Reading a binder interface around an exposed arginine: substitutions against a Flavobacteriaceae metalloendopeptidase

The residue to notice first on this target is an arginine in a loop that follows a strand. It is long, positively charged and within reach of several binder side chains. The target is a metalloendopeptidase from Flavobacteriaceae, possibly one domain of it, and the binder is a 65-residue minibinder. Structures and binding effects here are all computed, not measured, and they may be wrong.

Target sequence: MKEIKVKNNRLISFSRKSDLEKAERVRKLIQEVVNDEHFRNEILNADFKDRRFVDENNNTTDINDNEIILQKIISGKEQYTGEKEDFEWDLRVTLYRSLTSEIGHRSRETIFTKKKKFRNMSERYIASHWIHEYMHVIGFTHDYKRTNIRPYSIPYLVGTIASNTLETKDYDFLT

Starting design: MPDLDLRKAQRGAAKKFGLDEESEAVTDWLIAYVLVYNEAVDAGQNLTLEQLIAAVDARWRRMRQ

Predicted structure:
């Protein structure tokens, strides 16, 4: 299958050199996992309970073929920016301050990550969060409410598959 | 200063300007909000919500020129 390039296309409010260095390490982890055969096979075999895709014209369809889901993920075609399928993920992240408990937010192509969480959480946690949000940038969605099916939506389950794949790699290193 | 709630801010900006929540303009407004908020905190300023929103609106308009 085609290899994906992952780029930190736009980083806003990464005010410390250490923030930029961490963002680069997270980018490398994301690129490693999204090109990993185990990650891709897990997506092909996943039982997504919520398969909704929202296209650039705001039409919602259900994607029943996991190969089509994987191809949309690999292609890097974004819902909002009109960019071609170029097999490139363009991460656009803004760090913000908040006292709320959430990790972040998304608006169109822009991921908003809580600065304190970005600095304090593991690179694997941040990678999973950015992968989850990038599934929204592609066009996948989920319920806002906590429902029984939300953990099995494309953004949540792909994020979980990514985190598990990265965890397995860490464990293999130690053996 | 009031705490930053991006979801609430996004909905509020969209309503205020008659724009789609997923529009480029609202996304830019949220970025402006983050930048103004972070600068105020760094400067030790204690802006009221009205002062904060006015500064955000002004920055937003400059960004879109």
């Amino acid at each position: 299958m085609k290899e994906i390039k992952v780029k930190n296309n736009r980083l806003i409010s990464f005010s410390r050199k250490s923030d930029l260095e961490k963002a680069e390490r997270v980018r490398k982890l994301i690129q490693e996992v999204v090109n990993d055969e185990h990650f891709r096979n897990e997506i092909l075999n996943a039982d997504f309970k919520d398969r909704r895709f929202v296209d650039e014209n705001n039409n919602t369809t259900d994607i029943n073929d996991n190969e089509i889901i994987l191809q949309k993920i690999i292609s890097g075609k974004e819902q909002y920016t009109g960019e071609k399928e170029d097999f490139e993920w363009d991460l656009r992240v803004t760090l913000y301050r908040s006292l709320t408990s959430e990790i972040g937010h998304r608006s169109r192509e822009t991921i908003f990550t809580k600065k304190k969480k970005f600095r304090n959480m593991s690179e694997r946690y941040i990678a999973s969060h950015w992968i989850h949000e990038y599934m929204h940038v592609i066009g996948f969605t989920h319920d806002y409410k906590r429902t029984n099916i939300r953990p099995y939506s494309i953004p949540y389950l792909v994020g979980t598959i990514a985190s598990n794949t990265l965890e397995t790699k860490d464990y293999d290193f130690l053996t | 200063m009031p705490d930053l709630d991006l979801r609430k801010a996004q909905r509020g900006a969209a309503k205020k300007f008659g724009l789609d929540e997923e529009s480029e303009a609202v996304t830019d407004w949220l970025i402006a909000y983050v930048l103004v908020y972070n600068e105020a905190v760094d400067a030790g300023q204690n802006l009221t919500l009205e002062q904060l929103i006015a500064a955000v609106d002004a920055r937003w308009r400059r960004m879109r020129q």

That arginine is Arg97. In the starting design, the binder's Asp42 forms a salt bridge with it, while Tyr37 and Val41 lie against it. Nearby, the target offers a greasy patch (Ile12, Tyr96, Phe112), polar His105 and Ser107, and two more arginines, Arg106 and Arg108. The binder meets these with an N-terminal loop, helix 1, a second loop and helix 2. Each step below makes one or more substitutions in the baseline, meaning the best design so far.

1. L6I, in helix 1, is predicted to be beneficial, and it becomes the new baseline. Leu6 sits against the target's Tyr96, His105 and Phe112, and Ile6 touches the same three. The contact list therefore doesn't explain the gain; a better fit of the branched side chain is possible, but only a guess.

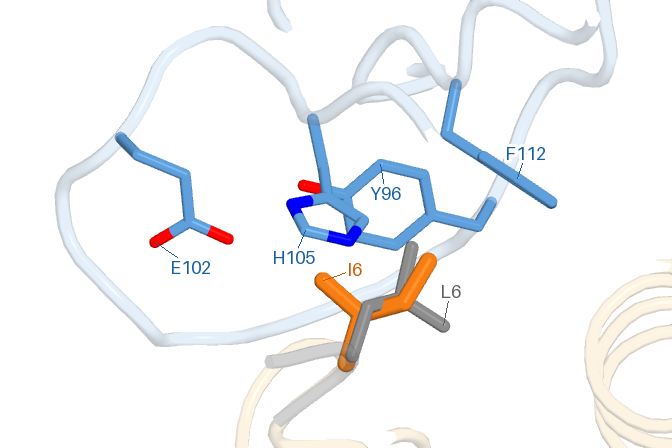
Close-up of L6I, with the old side chain in gray, the new one in orange and the target's Tyr96, Glu102, His105 and Phe112 in blue. Dashes in these pictures mark polar contacts in a single prediction; only those that persist from model to model count as bonds in the text.

2. D20S + A58E, one in a loop and one in helix 3, is predicted to be neutral, so the baseline stays. Neither position has a steady target contact before or after. Small contacts appear elsewhere, from the binder's Glu21 backbone to Ser107 and from Thr27 to Arg108, without a visible benefit. Positions away from the interface probably have little direct say in binding.

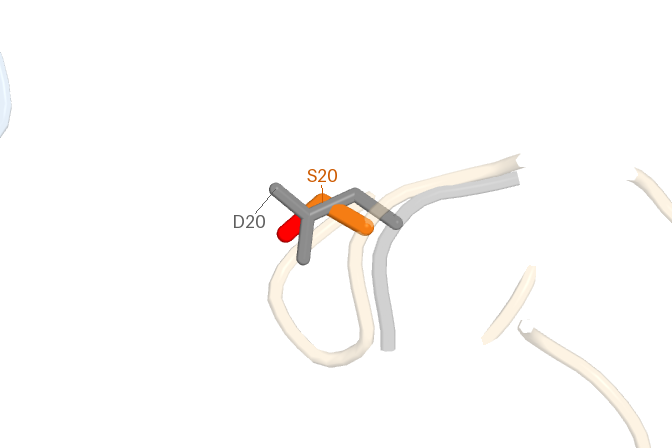
Close-up of D20S, where no target residue is close enough to be drawn.

3. D3E + E24I is predicted to be harmful, and the baseline is kept. Asp3, in the N-terminal loop, touches the target's Ser98 and Leu99 and hydrogen-bonds to the backbone of Leu99. The longer Glu3 moves along to Leu99 and Thr100, bonding to the backbone of Thr100 instead. In helix 2, Ile24 still rests on Arg108 but no longer offers it a negative charge. Either change could contribute, and this step can't separate them.

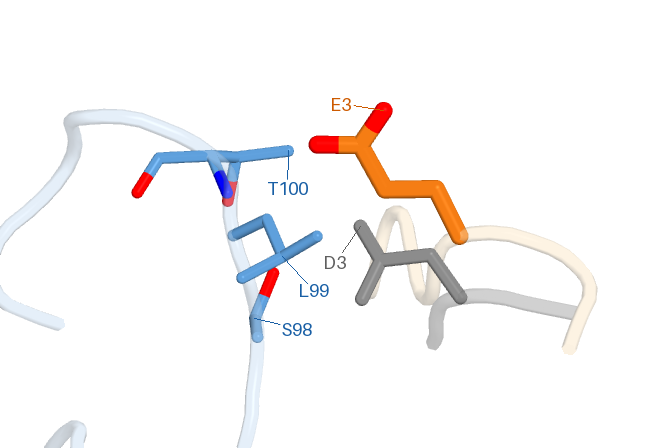
Close-up of D3E with the target's Ser98, Leu99 and Thr100.

4. With E21M + W29Y, predicted affinity increases, and this pair joins the baseline. Position 21, in the loop before helix 2, only grazes the target's Ser107 before and after, and position 29, in helix 2, has no steady target contact either way. Two neighbors do gain: Glu22 now touches Tyr80, and Thr27 hydrogen-bonds to the backbone of Ser107. The benefit may be indirect, and credit can't be divided between the two.

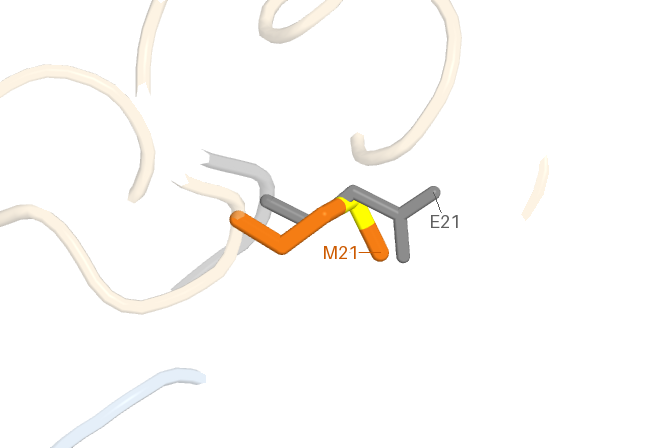
Close-up of E21M, where no target residue is close enough to be drawn.

5. D5N + I31W is predicted to destabilize the complex strongly, so the baseline is unchanged. Asn5 keeps the contact with Thr100 that Asp5 has. In helix 2, Ile31 sits on the target's Ile12 and Phe112; Trp31 spreads over Arg10, Ile12, Thr94 and Phe112 and adds a hydrogen bond to Thr94. Meanwhile Leu35 loses Ile12 and Thr27 loses its bond to the backbone of Ser107. Tryptophan is probably too bulky here, though D5N isn't ruled out.

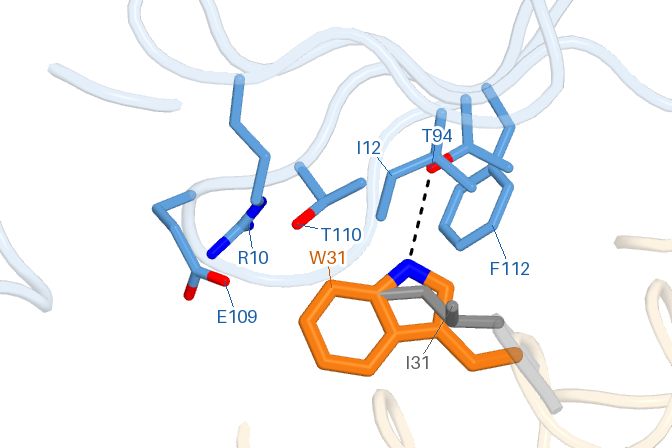
Close-up of I31W with the target's Arg10, Ile12, Thr94, Glu109, Thr110 and Phe112.

6. I6A is predicted to be very deleterious, and Ile6 stays in the baseline. Ala6 still reaches the target's Tyr96 and His105 but loses Phe112. The binder's Asp5 also leaves Thr100 and ends up near Glu102, which carries the same charge. The likeliest reason is that alanine is too small to fill the greasy spot that isoleucine covers.

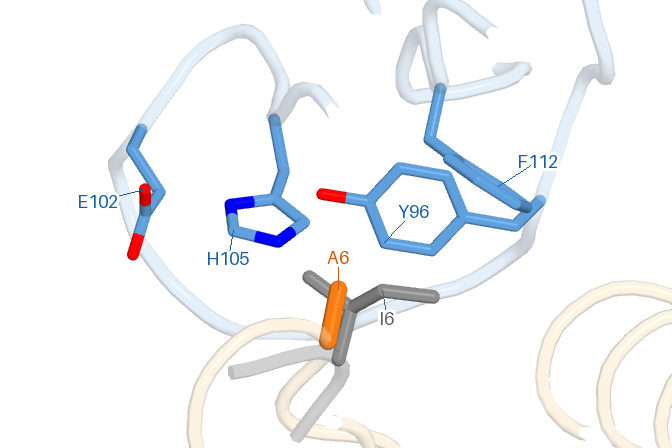
Close-up of I6A with the target's Tyr96, Glu102, His105 and Phe112.

7. For L4V + E22R, predicted affinity decreases sharply, and the baseline stands. Leu4, in the N-terminal loop, covers the target's Tyr96 while its backbone bonds to Ser98; Val4 has only a faint contact with Ser98. Glu22, in the loop before helix 2, pairs with Arg106 and hydrogen-bonds to the backbone of Arg108. Arg22 keeps only a bond from its own backbone to Arg108, and its side chain lies on Asn58. A positive charge beside two target arginines is probably unwelcome, but the shorter Val4 may matter as well.

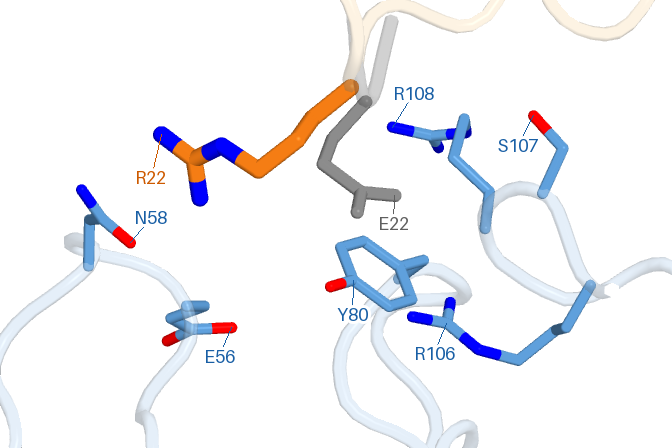
Close-up of E22R with the target's Glu56, Asn58, Tyr80, Arg106, Ser107 and Arg108.

8. I6L + Q10M is predicted to be far more harmful than helpful, so neither is carried forward. Both are in helix 1. Leu6 touches the same target residues as Ile6, whereas Met10 gives up Gln10's hydrogen bonds to His105 and Ser107 for loose contact. Glu22 also loses Tyr80 and its salt bridge with Arg106. Methionine can't replace glutamine's polar bonds, which may be much of the loss, but the return to leucine is part of the same step.

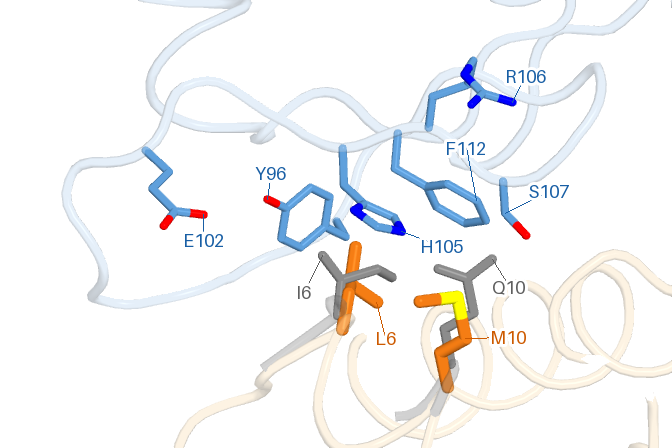
Close-up of I6L and Q10M with the target's Tyr96, Glu102, His105, Arg106, Ser107 and Phe112.

9. L4I, tried alone, is predicted to weaken the complex greatly, and Leu4 remains in the baseline. The backbone bond to the target's Ser98 survives, but the side chain now rests on Ser98 instead of Tyr96. Since isoleucine is about as greasy as leucine, the shape of the side chain probably matters here.

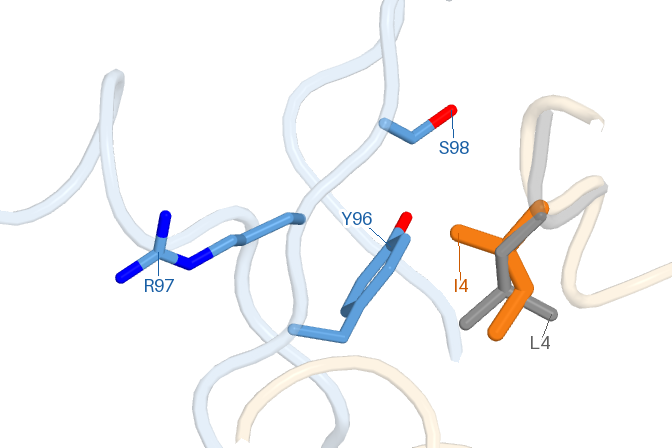
Close-up of L4I with the target's Tyr96, Arg97 and Ser98.

10. M21L is predicted to be harmless but no improvement, so the baseline keeps Met21. Both side chains are greasy, of similar size, and only skim the target's Ser107, which fits the lack of change.

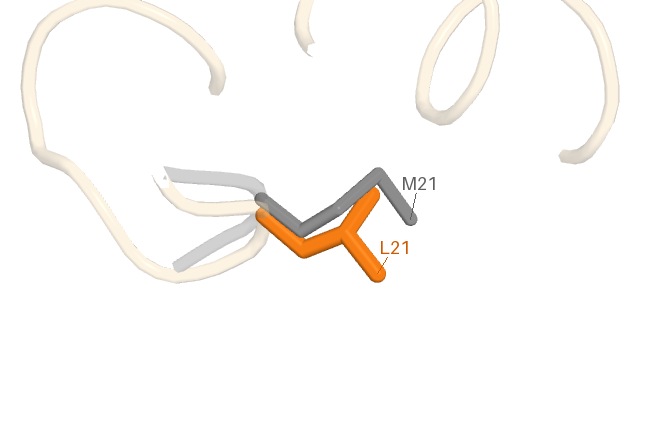
Close-up of M21L, where no target residue is close enough to be drawn.

11. L4P + M21L is predicted to be highly deleterious, and the baseline holds. Pro4 keeps the backbone bond to the target's Ser98 but loses Tyr96, and the neighboring Asp5 loses Thr100. M21L is neutral by itself in the previous step, so suspicion falls on L4P, with the lost greasy contact as a likely reason.

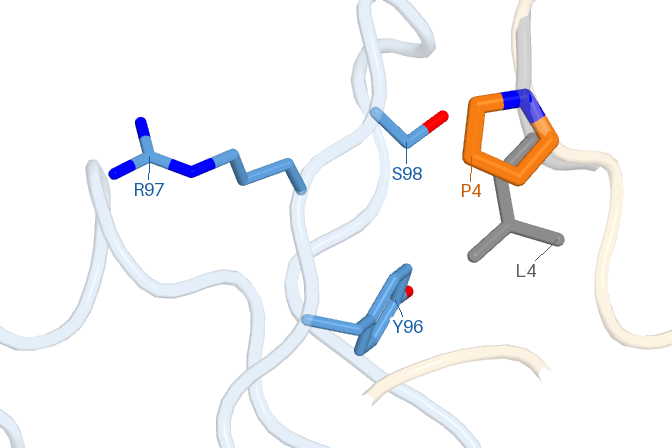
Close-up of L4P with the target's Tyr96, Arg97 and Ser98.

12. N38P, in the middle of helix 2, is predicted to destabilize the complex severely; the baseline keeps Asn38. Asn38 hydrogen-bonds to the target's Ser13 and to the backbone of Leu95, and also touches Arg97. Pro38 retains only the Arg97 contact, while Tyr37 and Val41 both come away from that arginine. Proline fits poorly inside a helix, so the damage probably goes beyond one side chain.

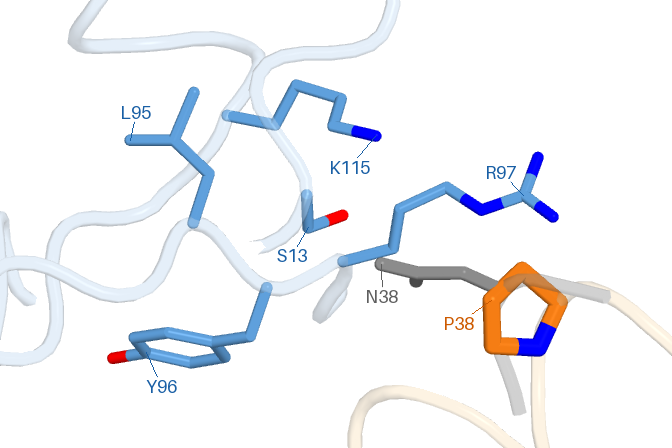
Close-up of N38P with the target's Ser13, Leu95, Tyr96, Arg97 and Lys115.

13. I31F + D42Q causes a large predicted drop in affinity, and the baseline is retained. Both are in helix 2. Phe31 keeps the target's Phe112 but swaps Ile12 for Thr110, and Leu35 loses Ile12 too. Gln42 has no steady contact where Asp42 has a salt bridge with Arg97. Losing that charge is a plausible cause, and so is the bulkier ring at 31.

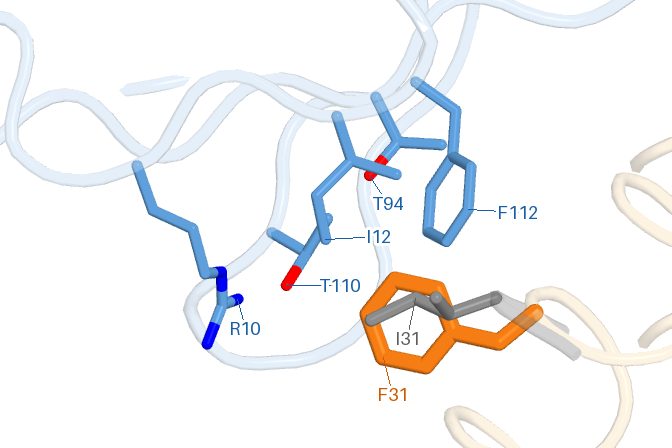
Close-up of I31F with the target's Arg10, Ile12, Thr94, Thr110 and Phe112.

14. E22Q + N38D is predicted to stabilize the complex, and both substitutions enter the baseline. Gln22 exchanges the salt bridge with the target's Arg106 for a hydrogen bond, keeps Tyr80 and the bond to the backbone of Arg108, and adds a bond from its own backbone to Arg108. Asp38 keeps Ser13, gives up the backbone of Leu95, and gains salt bridges with Arg97 and Lys115. A negative charge between two positive ones is an attractive explanation, though E22Q may also contribute.

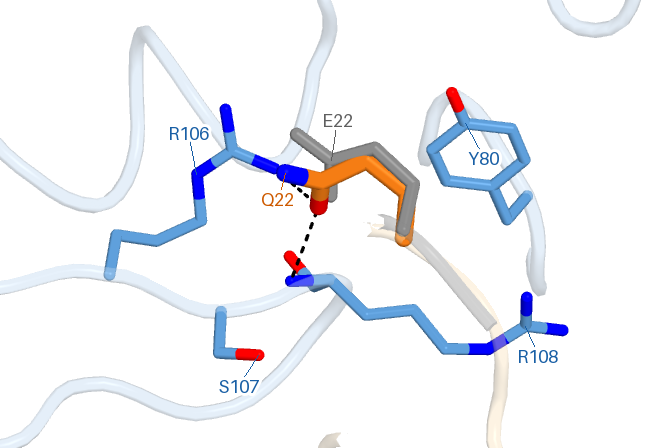
Close-up of E22Q with the target's Tyr80, Arg106, Ser107 and Arg108.

15. L30I + D42E, both in helix 2, is predicted to be deleterious, so the baseline doesn't move. Ile30 still lies on the target's Phe112, and Glu42 still forms the salt bridge with Arg97. The contacts don't explain the loss, and the pair can't be untangled.

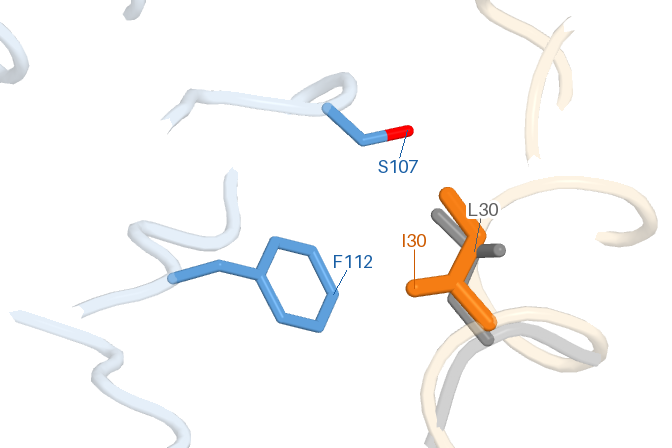
Close-up of L30I with the target's Ser107 and Phe112.

16. R7K + V34I is predicted to make little difference, and the baseline remains as it is. Lys7, in helix 1, sits on the target's His105 just as Arg7 does. Ile34, in helix 2, covers Thr94, Tyr96 and Phe112 just as Val34 does. Tyr37 loses its contact with Arg97, at no clear cost. Both substitutions preserve the chemical character of the side chain, which probably explains the tolerance.

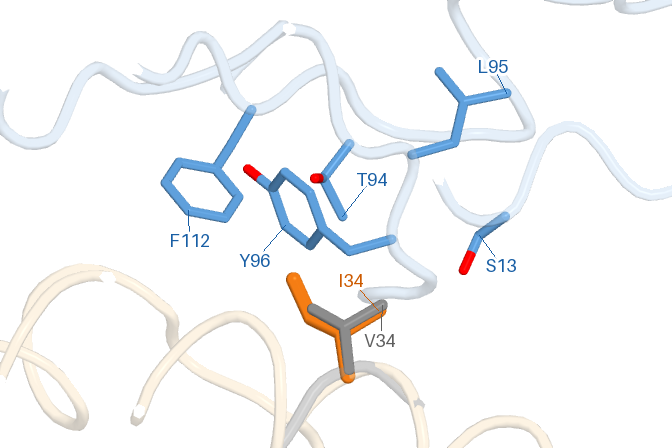
Close-up of V34I with the target's Ser13, Thr94, Leu95, Tyr96 and Phe112.

17. D38Q is predicted to be severely harmful, and Asp38 stays in the baseline. The bond to the target's Ser13 and the salt bridges with Arg97 and Lys115 give way to weak contacts. The binder's modelled position shifts, and Gln22, Tyr37 and Val41 lose contacts as well. Glutamine is polar but uncharged, so the missing negative charge is the likely reason.

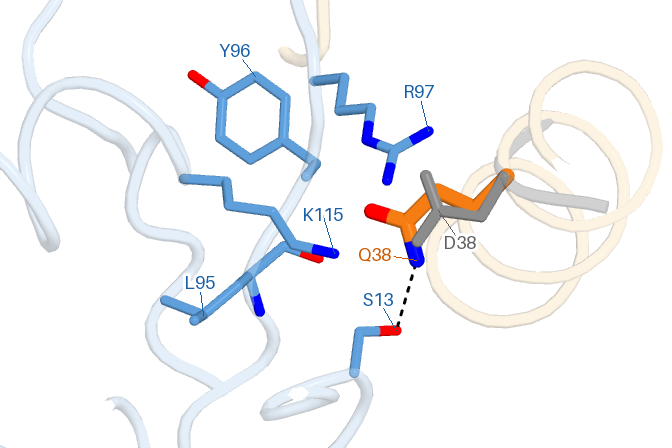
Close-up of D38Q with the target's Ser13, Leu95, Tyr96, Arg97 and Lys115.

18. R7N + D20M lowers predicted affinity, and the baseline is left alone. Asn7 hydrogen-bonds to the target's His105, where the longer Arg7 lies against it. Met20, like Asp20, has no steady target contact. The shorter side chain at 7 may cover His105 less well, but the step doesn't isolate it.

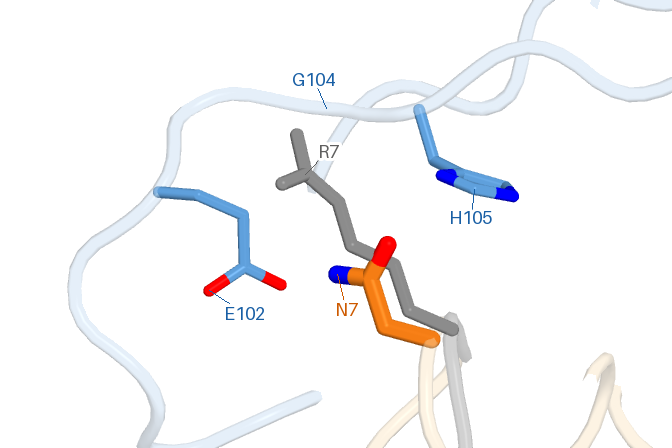
Close-up of R7N with the target's Glu102, Gly104 and His105.

19. Q10G is predicted to be detrimental, and the baseline keeps Gln10. Glycine has no side chain to replace the hydrogen bonds to the target's His105 and Ser107, and no steady contact remains. Gln22 also loses Tyr80, Arg106 and the backbone of Arg108. The missing polar side chain is the simplest explanation.

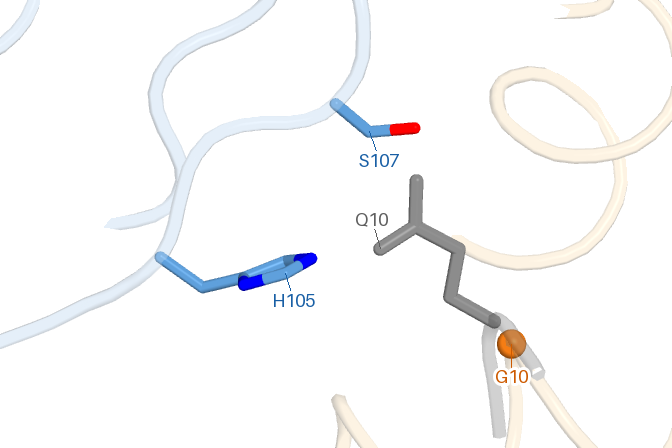
Close-up of Q10G with the target's His105 and Ser107.

The best design overall is therefore the baseline from step 14, which carries L6I, E21M, W29Y, E22Q and N38D. It is predicted to bind far more strongly than the starting design.

Final design: MPDLDIRKAQRGAAKKFGLDMQSEAVTDYLIAYVLVYDEAVDAGQNLTLEQLIAAVDARWRRMRQ

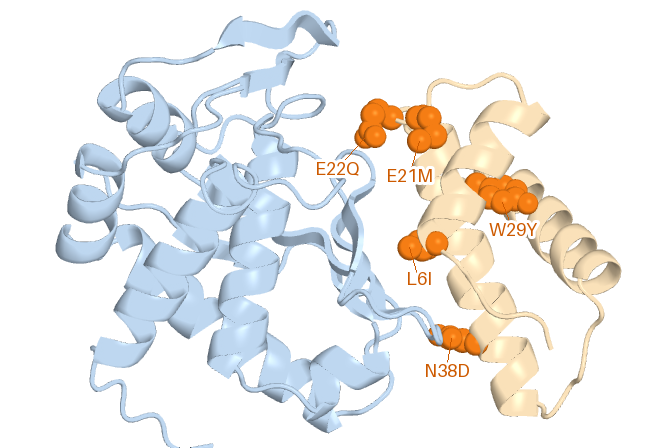
The whole final complex, with the target in pale blue, the binder in pale orange and the side chains that differ from the start as orange spheres.

What does this target want from a binder? The predictions favor a greasy core with well-placed charge beside it. At position 4, leucine is the choice for Tyr96: isoleucine alone does much worse, and valine and proline also fail, though in pairs. Position 6 favors isoleucine, with alanine clearly too small. Position 31 seems to prefer isoleucine to large aromatics, but both aromatics arrive with a second substitution. Valine or isoleucine appears acceptable at 34.

Around Arg97 and Lys115, the predictions favor a negative charge at 38, with proline and glutamine both to be avoided. Asp42 is best kept as well, although both of its replacements are tested in pairs. Gln10 should stay polar to serve His105 and Ser107. Next to Arg106 and Arg108, position 22 works as glutamate or glutamine, while arginine looks like a poor choice. Position 7 seems to accept arginine or lysine. Position 21 takes methionine or leucine equally well, a reminder that a residue with little contact can often be varied without much predicted cost.